Scientist: The target is a BrnT family toxin, from a bacterial toxin-antitoxin system. What is the site like, and how are edits to our nanobody judged?

Target sequence: MKFEWDENKRRANIRKHGVDFVDAASIFDGDVVVILDDRFEYGEARYIAFGLLRGKSIKVIVVAYTERGGNVRIISARKALKHEESFYFEQIAD

Starting nanobody: QVQLVETGGGLVQPGGSLRLSCAASGFNFKLYAMGWARQVPGKGLEWVSRIILNTPLYYQDSVKGRFTISRDNAKSTVYLQMNSLKPEDTAVYYCAKFAPASFIRADLWGQGTQVTVSS

Predicted starting complex, target first:
């Protein structure tokens, strides 16, 4: 699995959300829950992945992405809200 | 054993309906996008529909409004409800599992089920 992103957006995401896309990419090595991102008309399909970011503590993060030429293009990444954490664990609990 | 098994194909008259089922085993079904593709005689393989979780992602223009993809995660089964069938829908229909986080790369295919729409 190959990843790409806009470098300026990666830096902005660190400032705004405290999540580096390099680290966010690691959630795709584990169990992810993916839904369609239908909040806007984007001109291309966008997706939201929920996954575990491992570090000092494990946390659920939310990664907006699209698929381009077989690559995952990361658009944004942030810590999950409480209800998003609950959604993630509910989906993987089977 | 990781596998996909399609059922529900057959011969049907134009205007009729069929429901295809694809039973999945050997993987955590609900975490993966699933899809239906078909091989029309004399043509290559083409995507018909895709679904992630319980949200349809894609319908080929020629089937919009006639076909509905759905899934039952408790039964590890994906469905294709085909209504208002036309002779041009005649094909072998394949169930597919997509690779993790992918909606383009299928990494597992079923054996296929024949659908024939003819008078």
């Amino acid at each position: 699995m190959k990843f790409e992103w806009d470098e300026n957006k990666r830096r902005a995401n660190i400032r705004k959300h405290g999540v580096d896309f390099v680290d966010a990419a690691s959630i795709f090595d584990g169990d992810v829950v993916v839904i369609l991102d239908d909040r806007f008309e984007y001109g291309e399909a966008r997706y939201i992945a929920f996954g575990l970011l491992r570090g000092k503590s494990i946390k659920v993060i939310v990664v907006a992405y699209t698929e381009r030429g077989g690559n995952v293009r990361i658009i944004s990444a942030r810590k999950a809200l409480k209800h998003e954490e609950s959604f993630y664990f509910e989906q993987i609990a089977d | 054993q990781v596998q996909l098994v399609e059922t529900g194909g057959g011969l049907v008259q134009p205007g009729g309906s069929l429901r295809l089922s694809c039973a999945a085993s050997g993987f955590n079904f609900k975490l993966y996008a699933m899809g239906w593709a078909r091989q029309v005689p004399g043509k290559g393989l083409e995507w018909v529909s895709r679904i992630i979780l319980n949200t349809p992602l894609y319908y080929q223009d020629s089937v919009k409004g006639r076909f509905t993809i759905s899934r039952d995660n408790a039964k590890s089964t994906v469905y294709l409800q085909m209504n208002s069938l036309k002779p041009e829908d005649t094909a072998v229909y394949y169930c597919a599992k997509f690779a993790p986080a992918s909606f383009i790369r299928a990494d597992l295919w079923g054996q296929g089920t024949q659908v024939t729409v003819s008078s």

Colleague: The site spans strands, loops and helices, mixing hydrophobic and acidic side chains. All structures and binding effects here come from prediction, not measurement. Each mutant is compared with the parent sequence, meaning the best design so far.

Scientist: What does L to N at position 31, in the binder's CDR1 loop, do?

Colleague: Predicted affinity is lower. A polar amide replaces a hydrophobic side chain, but neither version is placed reliably on the target, so contacts cannot explain the drop.

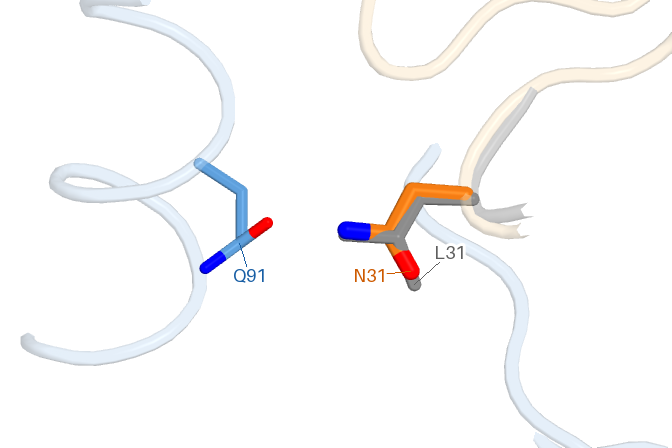
L to N at position 31 near target Q91, with the old binder laid onto the new pose, the old side chain gray, the new one orange and the target blue. The close-ups each come from a single predicted structure, whose polar contacts are dashed; the description keeps to bonds found in a majority of the models.

Scientist: And A to I at position 101, in CDR3?

Colleague: This mutant underperforms in silico. Isoleucine adds branched bulk, and the binding arrangement stays uncertain.

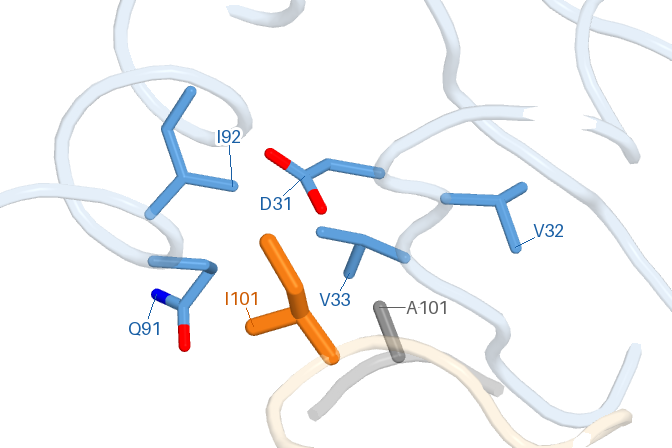
A to I at position 101 near target D31, V32 and V33, with the old binder overlaid on the new pose.

Scientist: What about A to Y at position 101?

Colleague: Predicted binding is weaker. Both larger replacements fare worse than alanine, which may mean room is limited, though there is no dependable pose to confirm that.

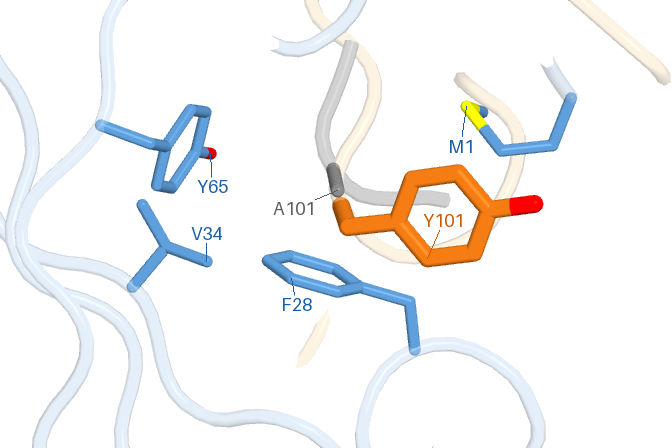
A to Y at position 101, with target M1, F28, V34 and Y65.

Scientist: How does F to L at position 103, also in CDR3, fare?

Colleague: Predicted affinity is about the same, so phenylalanine stays. Unlike the parent sequence, this mutant does settle into a pose: binder L103 rests against target Y47, and its backbone hydrogen-bonds to target E67.

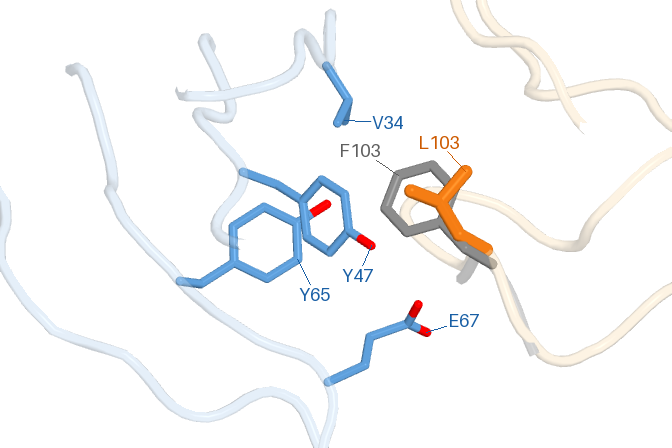
F to L at position 103, with target V34, Y47, Y65 and E67.

Scientist: Back in CDR1, what about L to G at position 31?

Colleague: The modelled interaction gets weaker. Glycine removes the side chain and can loosen a loop, but with neither version convincingly docked, the cause is unclear.

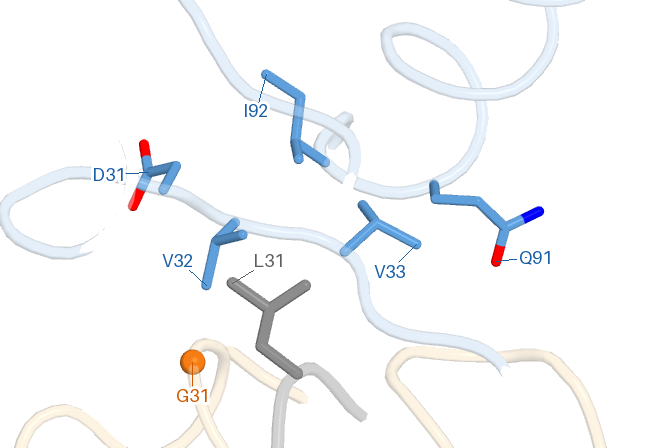
L to G at position 31, with target D31, V32, V33, Q91 and I92.

Scientist: What follows from S to R at position 102, in CDR3?

Colleague: The mutant underperforms in silico. A small hydroxyl gives way to a long, positive side chain, and no trustworthy pose shows what either touches.

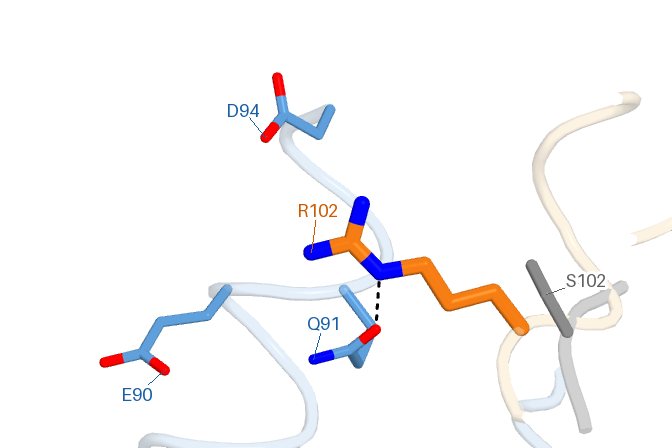
S to R at position 102 near target E90, Q91 and D94, with the old binder overlaid on the new pose.

Scientist: And T to I at position 55, in CDR2?

Colleague: Predicted binding is weaker, leaving the starting design as the parent sequence. The edit trades a hydroxyl for hydrocarbon, but the binder's placement is unresolved before and after.

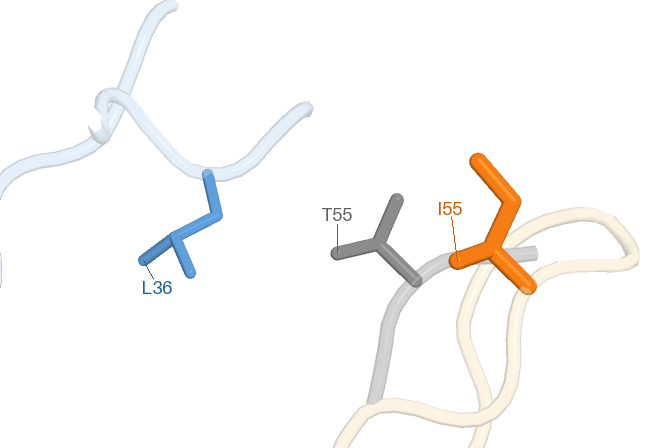
T to I at position 55, with target L36.

Scientist: What does N to R at position 28, in CDR1, do?

Colleague: The modelled interface improves greatly, and the edit is carried forward. Where the asparagine version has no reliable pose, binder R28 forms a salt bridge with target D31 and a hydrogen bond to the backbone of target I92. Arginine's reach and positive charge plausibly anchor the loop at this acidic spot.

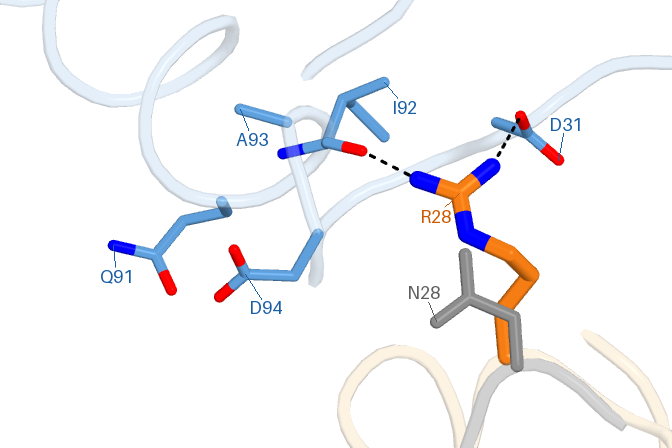
N to R at position 28, with target D31, I92 and D94.

Scientist: From there, what about S to H at position 102?

Colleague: Predicted affinity is lower. Binder S102 hydrogen-bonds to target E67, whereas histidine lies against target M1. Binder I104 also loses its backbone hydrogen bond to E67, and binder R105 loses its links to target E67 and G70. The ring seems to unsettle a whole polar network.

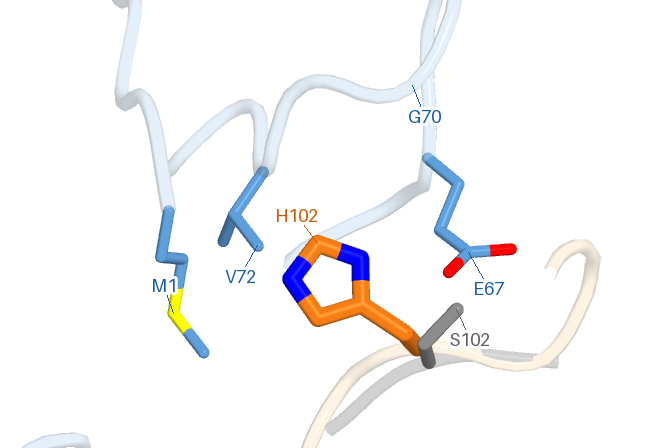
S to H at position 102, with target M1, E67, G70 and V72.

Scientist: And R to E at position 105, in CDR3?

Colleague: The modelled interface deteriorates. Arginine makes a salt bridge with target E67 and a hydrogen bond to the backbone of target G70, while glutamate finds no lasting partner. Reversing the charge probably turns attraction into repulsion.

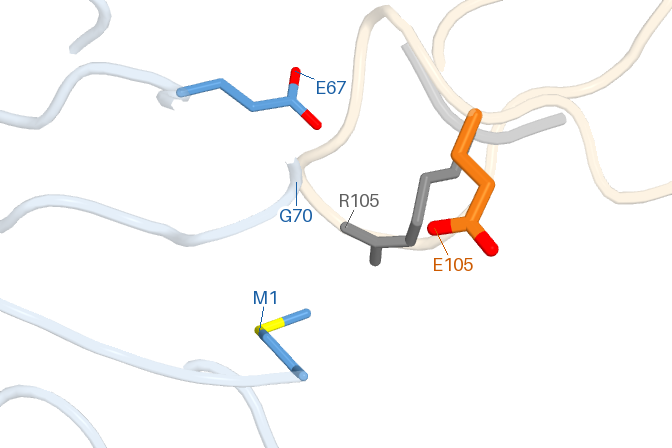
R to E at position 105, with target M1, E67 and G70.

Scientist: How about F to W at position 103?

Colleague: Predicted binding is much weaker. Binder F103 sits against target V34 and Y47, with its backbone bonded to target E67, but the tryptophan mutant cannot be placed with confidence. Since leucine is tolerated in the starting design, this patch may accept hydrophobic groups only up to a certain size.

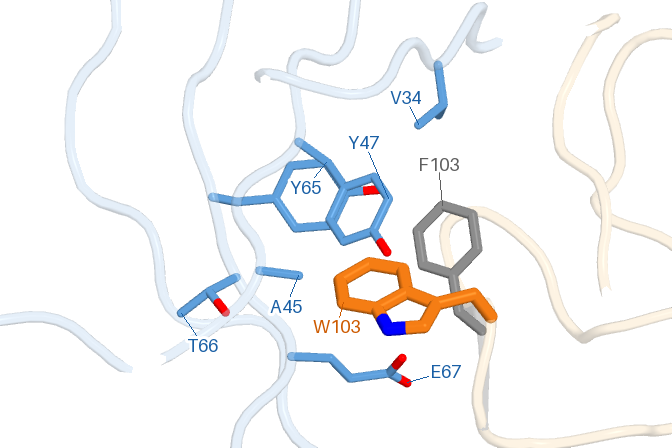
F to W at position 103, with target V34, Y47, Y65 and E67.

Scientist: What happens with S to A at position 102?

Colleague: The modelled interaction gets weaker. Lacking serine's hydroxyl, alanine only grazes target E67, and binder R105 loses its bonds to target E67 and G70. New packing between binder A101 and target M1 does not compensate. With arginine and histidine also worse, serine's small size and hydroxyl both appear useful.

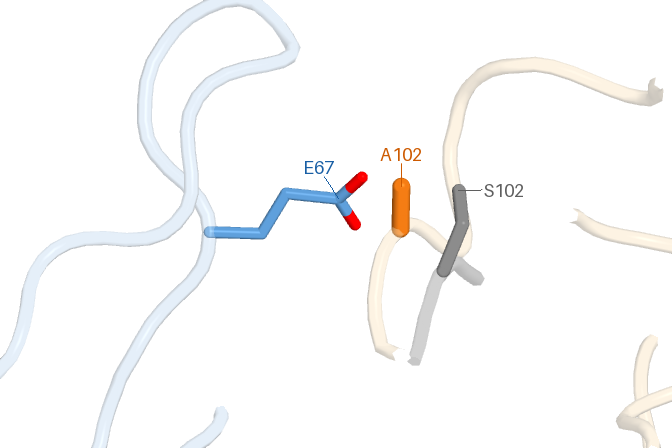
S to A at position 102, with target E67.

Scientist: And I to E at position 104, in CDR3?

Colleague: This mutant outperforms in silico and becomes the parent sequence. Both residues lie against target E67 and hydrogen-bond to it through their backbone. Glutamate also brings a negative charge close to that acid, which is normally unfavorable, so the contacts do not explain the gain.

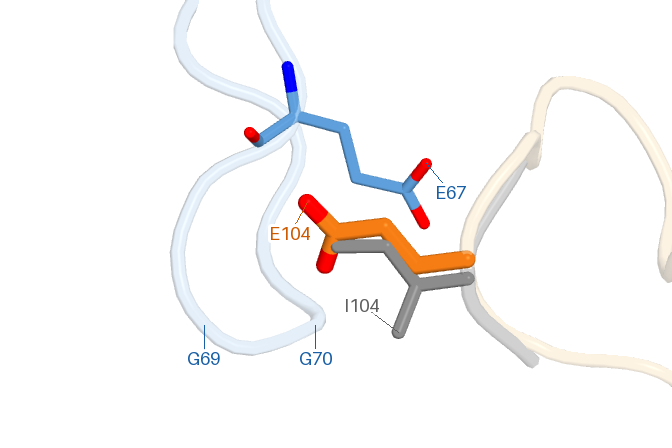
I to E at position 104, with target E67, G69 and G70.

Scientist: What about K to P at position 30, in CDR1?

Colleague: Predicted affinity is lower. Lysine lies along target Q91 and hydrogen-bonds to its backbone. Proline keeps no stable contact, although binder I52 now meets target V34. Proline cannot donate a hydrogen bond and constrains the loop, and either could matter.

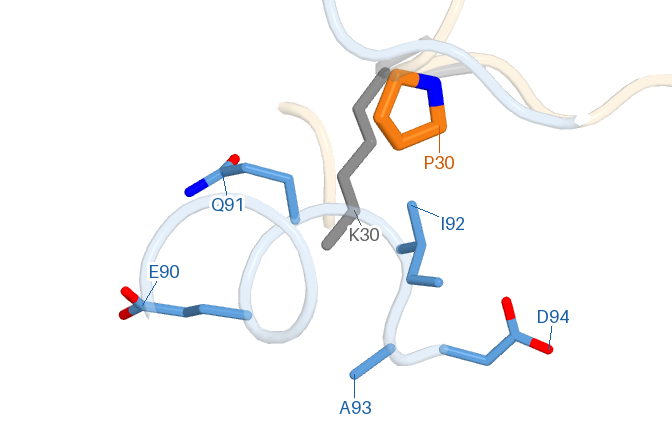
K to P at position 30, with target E90, Q91 and I92.

Scientist: How does R to Q at position 28 compare?

Colleague: It underperforms in silico. The salt bridge to target D31 and the bond to target I92 give way to a glancing touch on D31. Polarity without arginine's charge and length is apparently not enough.

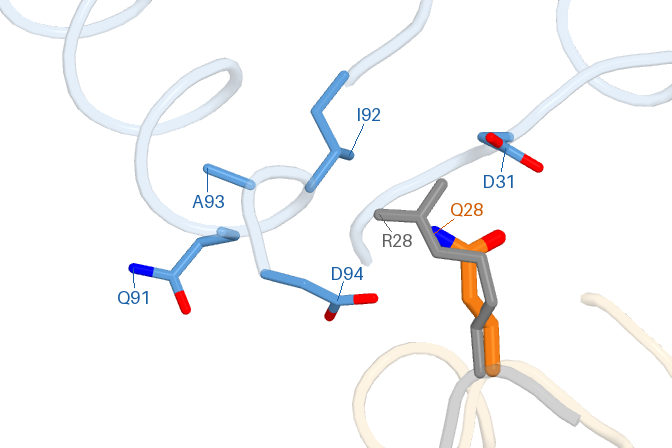
R to Q at position 28, with target D31, I92 and D94.

Scientist: And R to Y at position 28?

Colleague: The modelled interface deteriorates sharply. Tyrosine keeps a hydrogen bond to the backbone of target I92 and leans on target D94, but loses the salt bridge. Asparagine, glutamine and tyrosine all trail arginine, suggesting that charge matters, though the contacts leave tyrosine's steep drop unexplained.

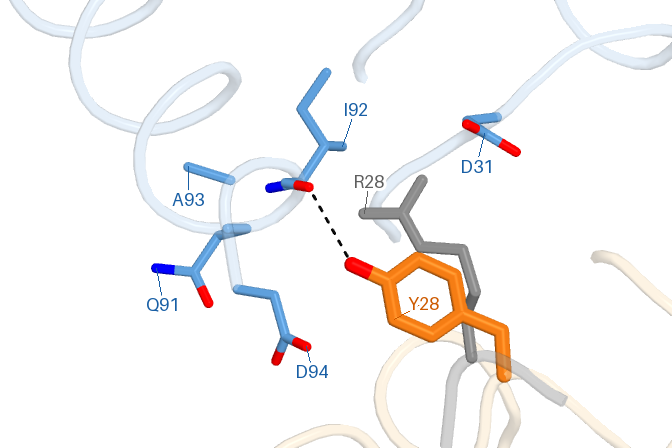
R to Y at position 28, with target D31, I92 and D94.

Scientist: What does L to W at position 31 do?

Colleague: Predicted binding is far weaker. Binder L31 rests on target D31, whereas the tryptophan mutant has no well-defined pose. Given that asparagine and glycine also fare worse in the starting design, a medium-sized hydrophobic side chain may fit best.

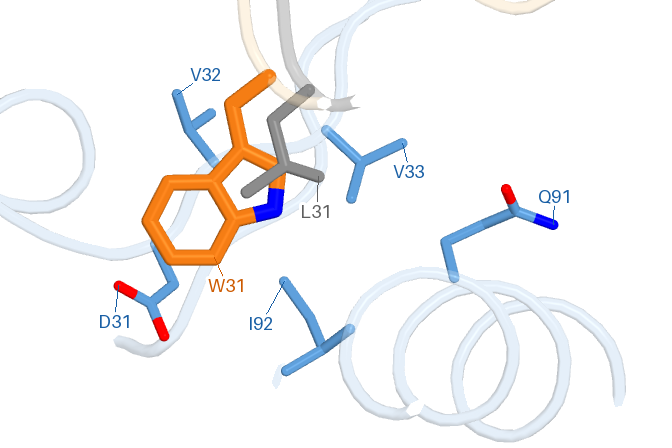
L to W at position 31, with target D31, V32, V33, Q91 and I92.

Scientist: And P to L at position 100, in CDR3?

Colleague: The modelled interaction gets stronger, and the edit is kept. Proline only brushes target M1, while leucine nestles against target V32. That hydrophobic pairing may account for the gain, as might a freer backbone.

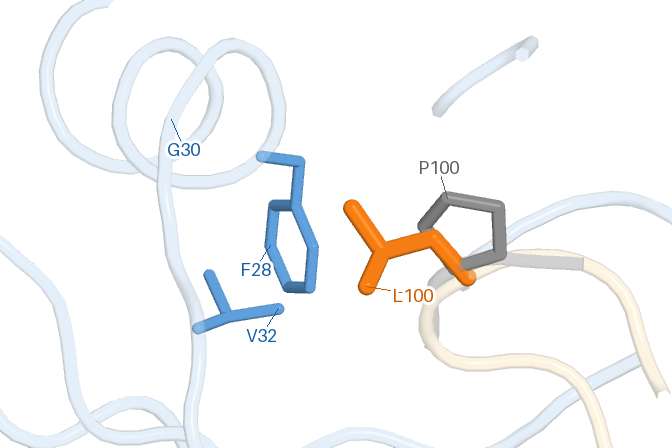
P to L at position 100, with target F28, G30 and V32.

Scientist: Which design comes out best overall?

Colleague: The one combining N to R at position 28, I to E at position 104 and P to L at position 100. Its predicted affinity is far higher than the starting design's, and its interface is modelled with moderate confidence.

Final sequence: QVQLVETGGGLVQPGGSLRLSCAASGFRFKLYAMGWARQVPGKGLEWVSRIILNTPLYYQDSVKGRFTISRDNAKSTVYLQMNSLKPEDTAVYYCAKFALASFERADLWGQGTQVTVSS

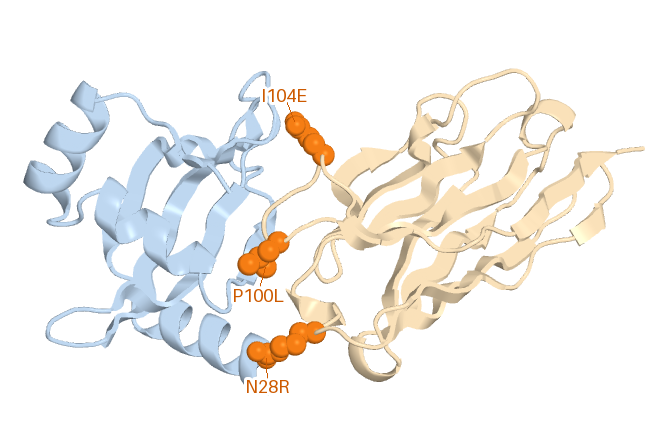
The whole final complex, with the target pale blue, the binder pale orange and side chains that differ from the start as orange spheres.

Scientist: So what does this target want from a binder?

Colleague: In CDR1, the predictions favor a long, positive side chain at binder position 28, where arginine reaches target D31 and the backbone of target I92. They also favor lysine at position 30, hydrogen-bonding to target Q91, and leucine at position 31.

In CDR3, they favor hydrophobic side chains of suitable size: binder L100 against target V32, the small binder A101 against target F28 with its backbone bonded to target Y65, and binder F103 against target V34 and Y47. From CDR2, binder L57 adds packing on target L36, though no edit tests it.

Target E67 is the polar hub, engaging binder S102, the positive binder R105 and the backbone of binder positions 103 and 104. Glutamate is preferred to isoleucine at 104, for reasons that remain unclear.

In the binder, the predictions argue against tryptophan at 31 or 103, asparagine or glycine at 31, proline at 30, isoleucine at 55, extra bulk at 101, replacing serine at 102, and giving up the positive charge at 28 or reversing it at 105.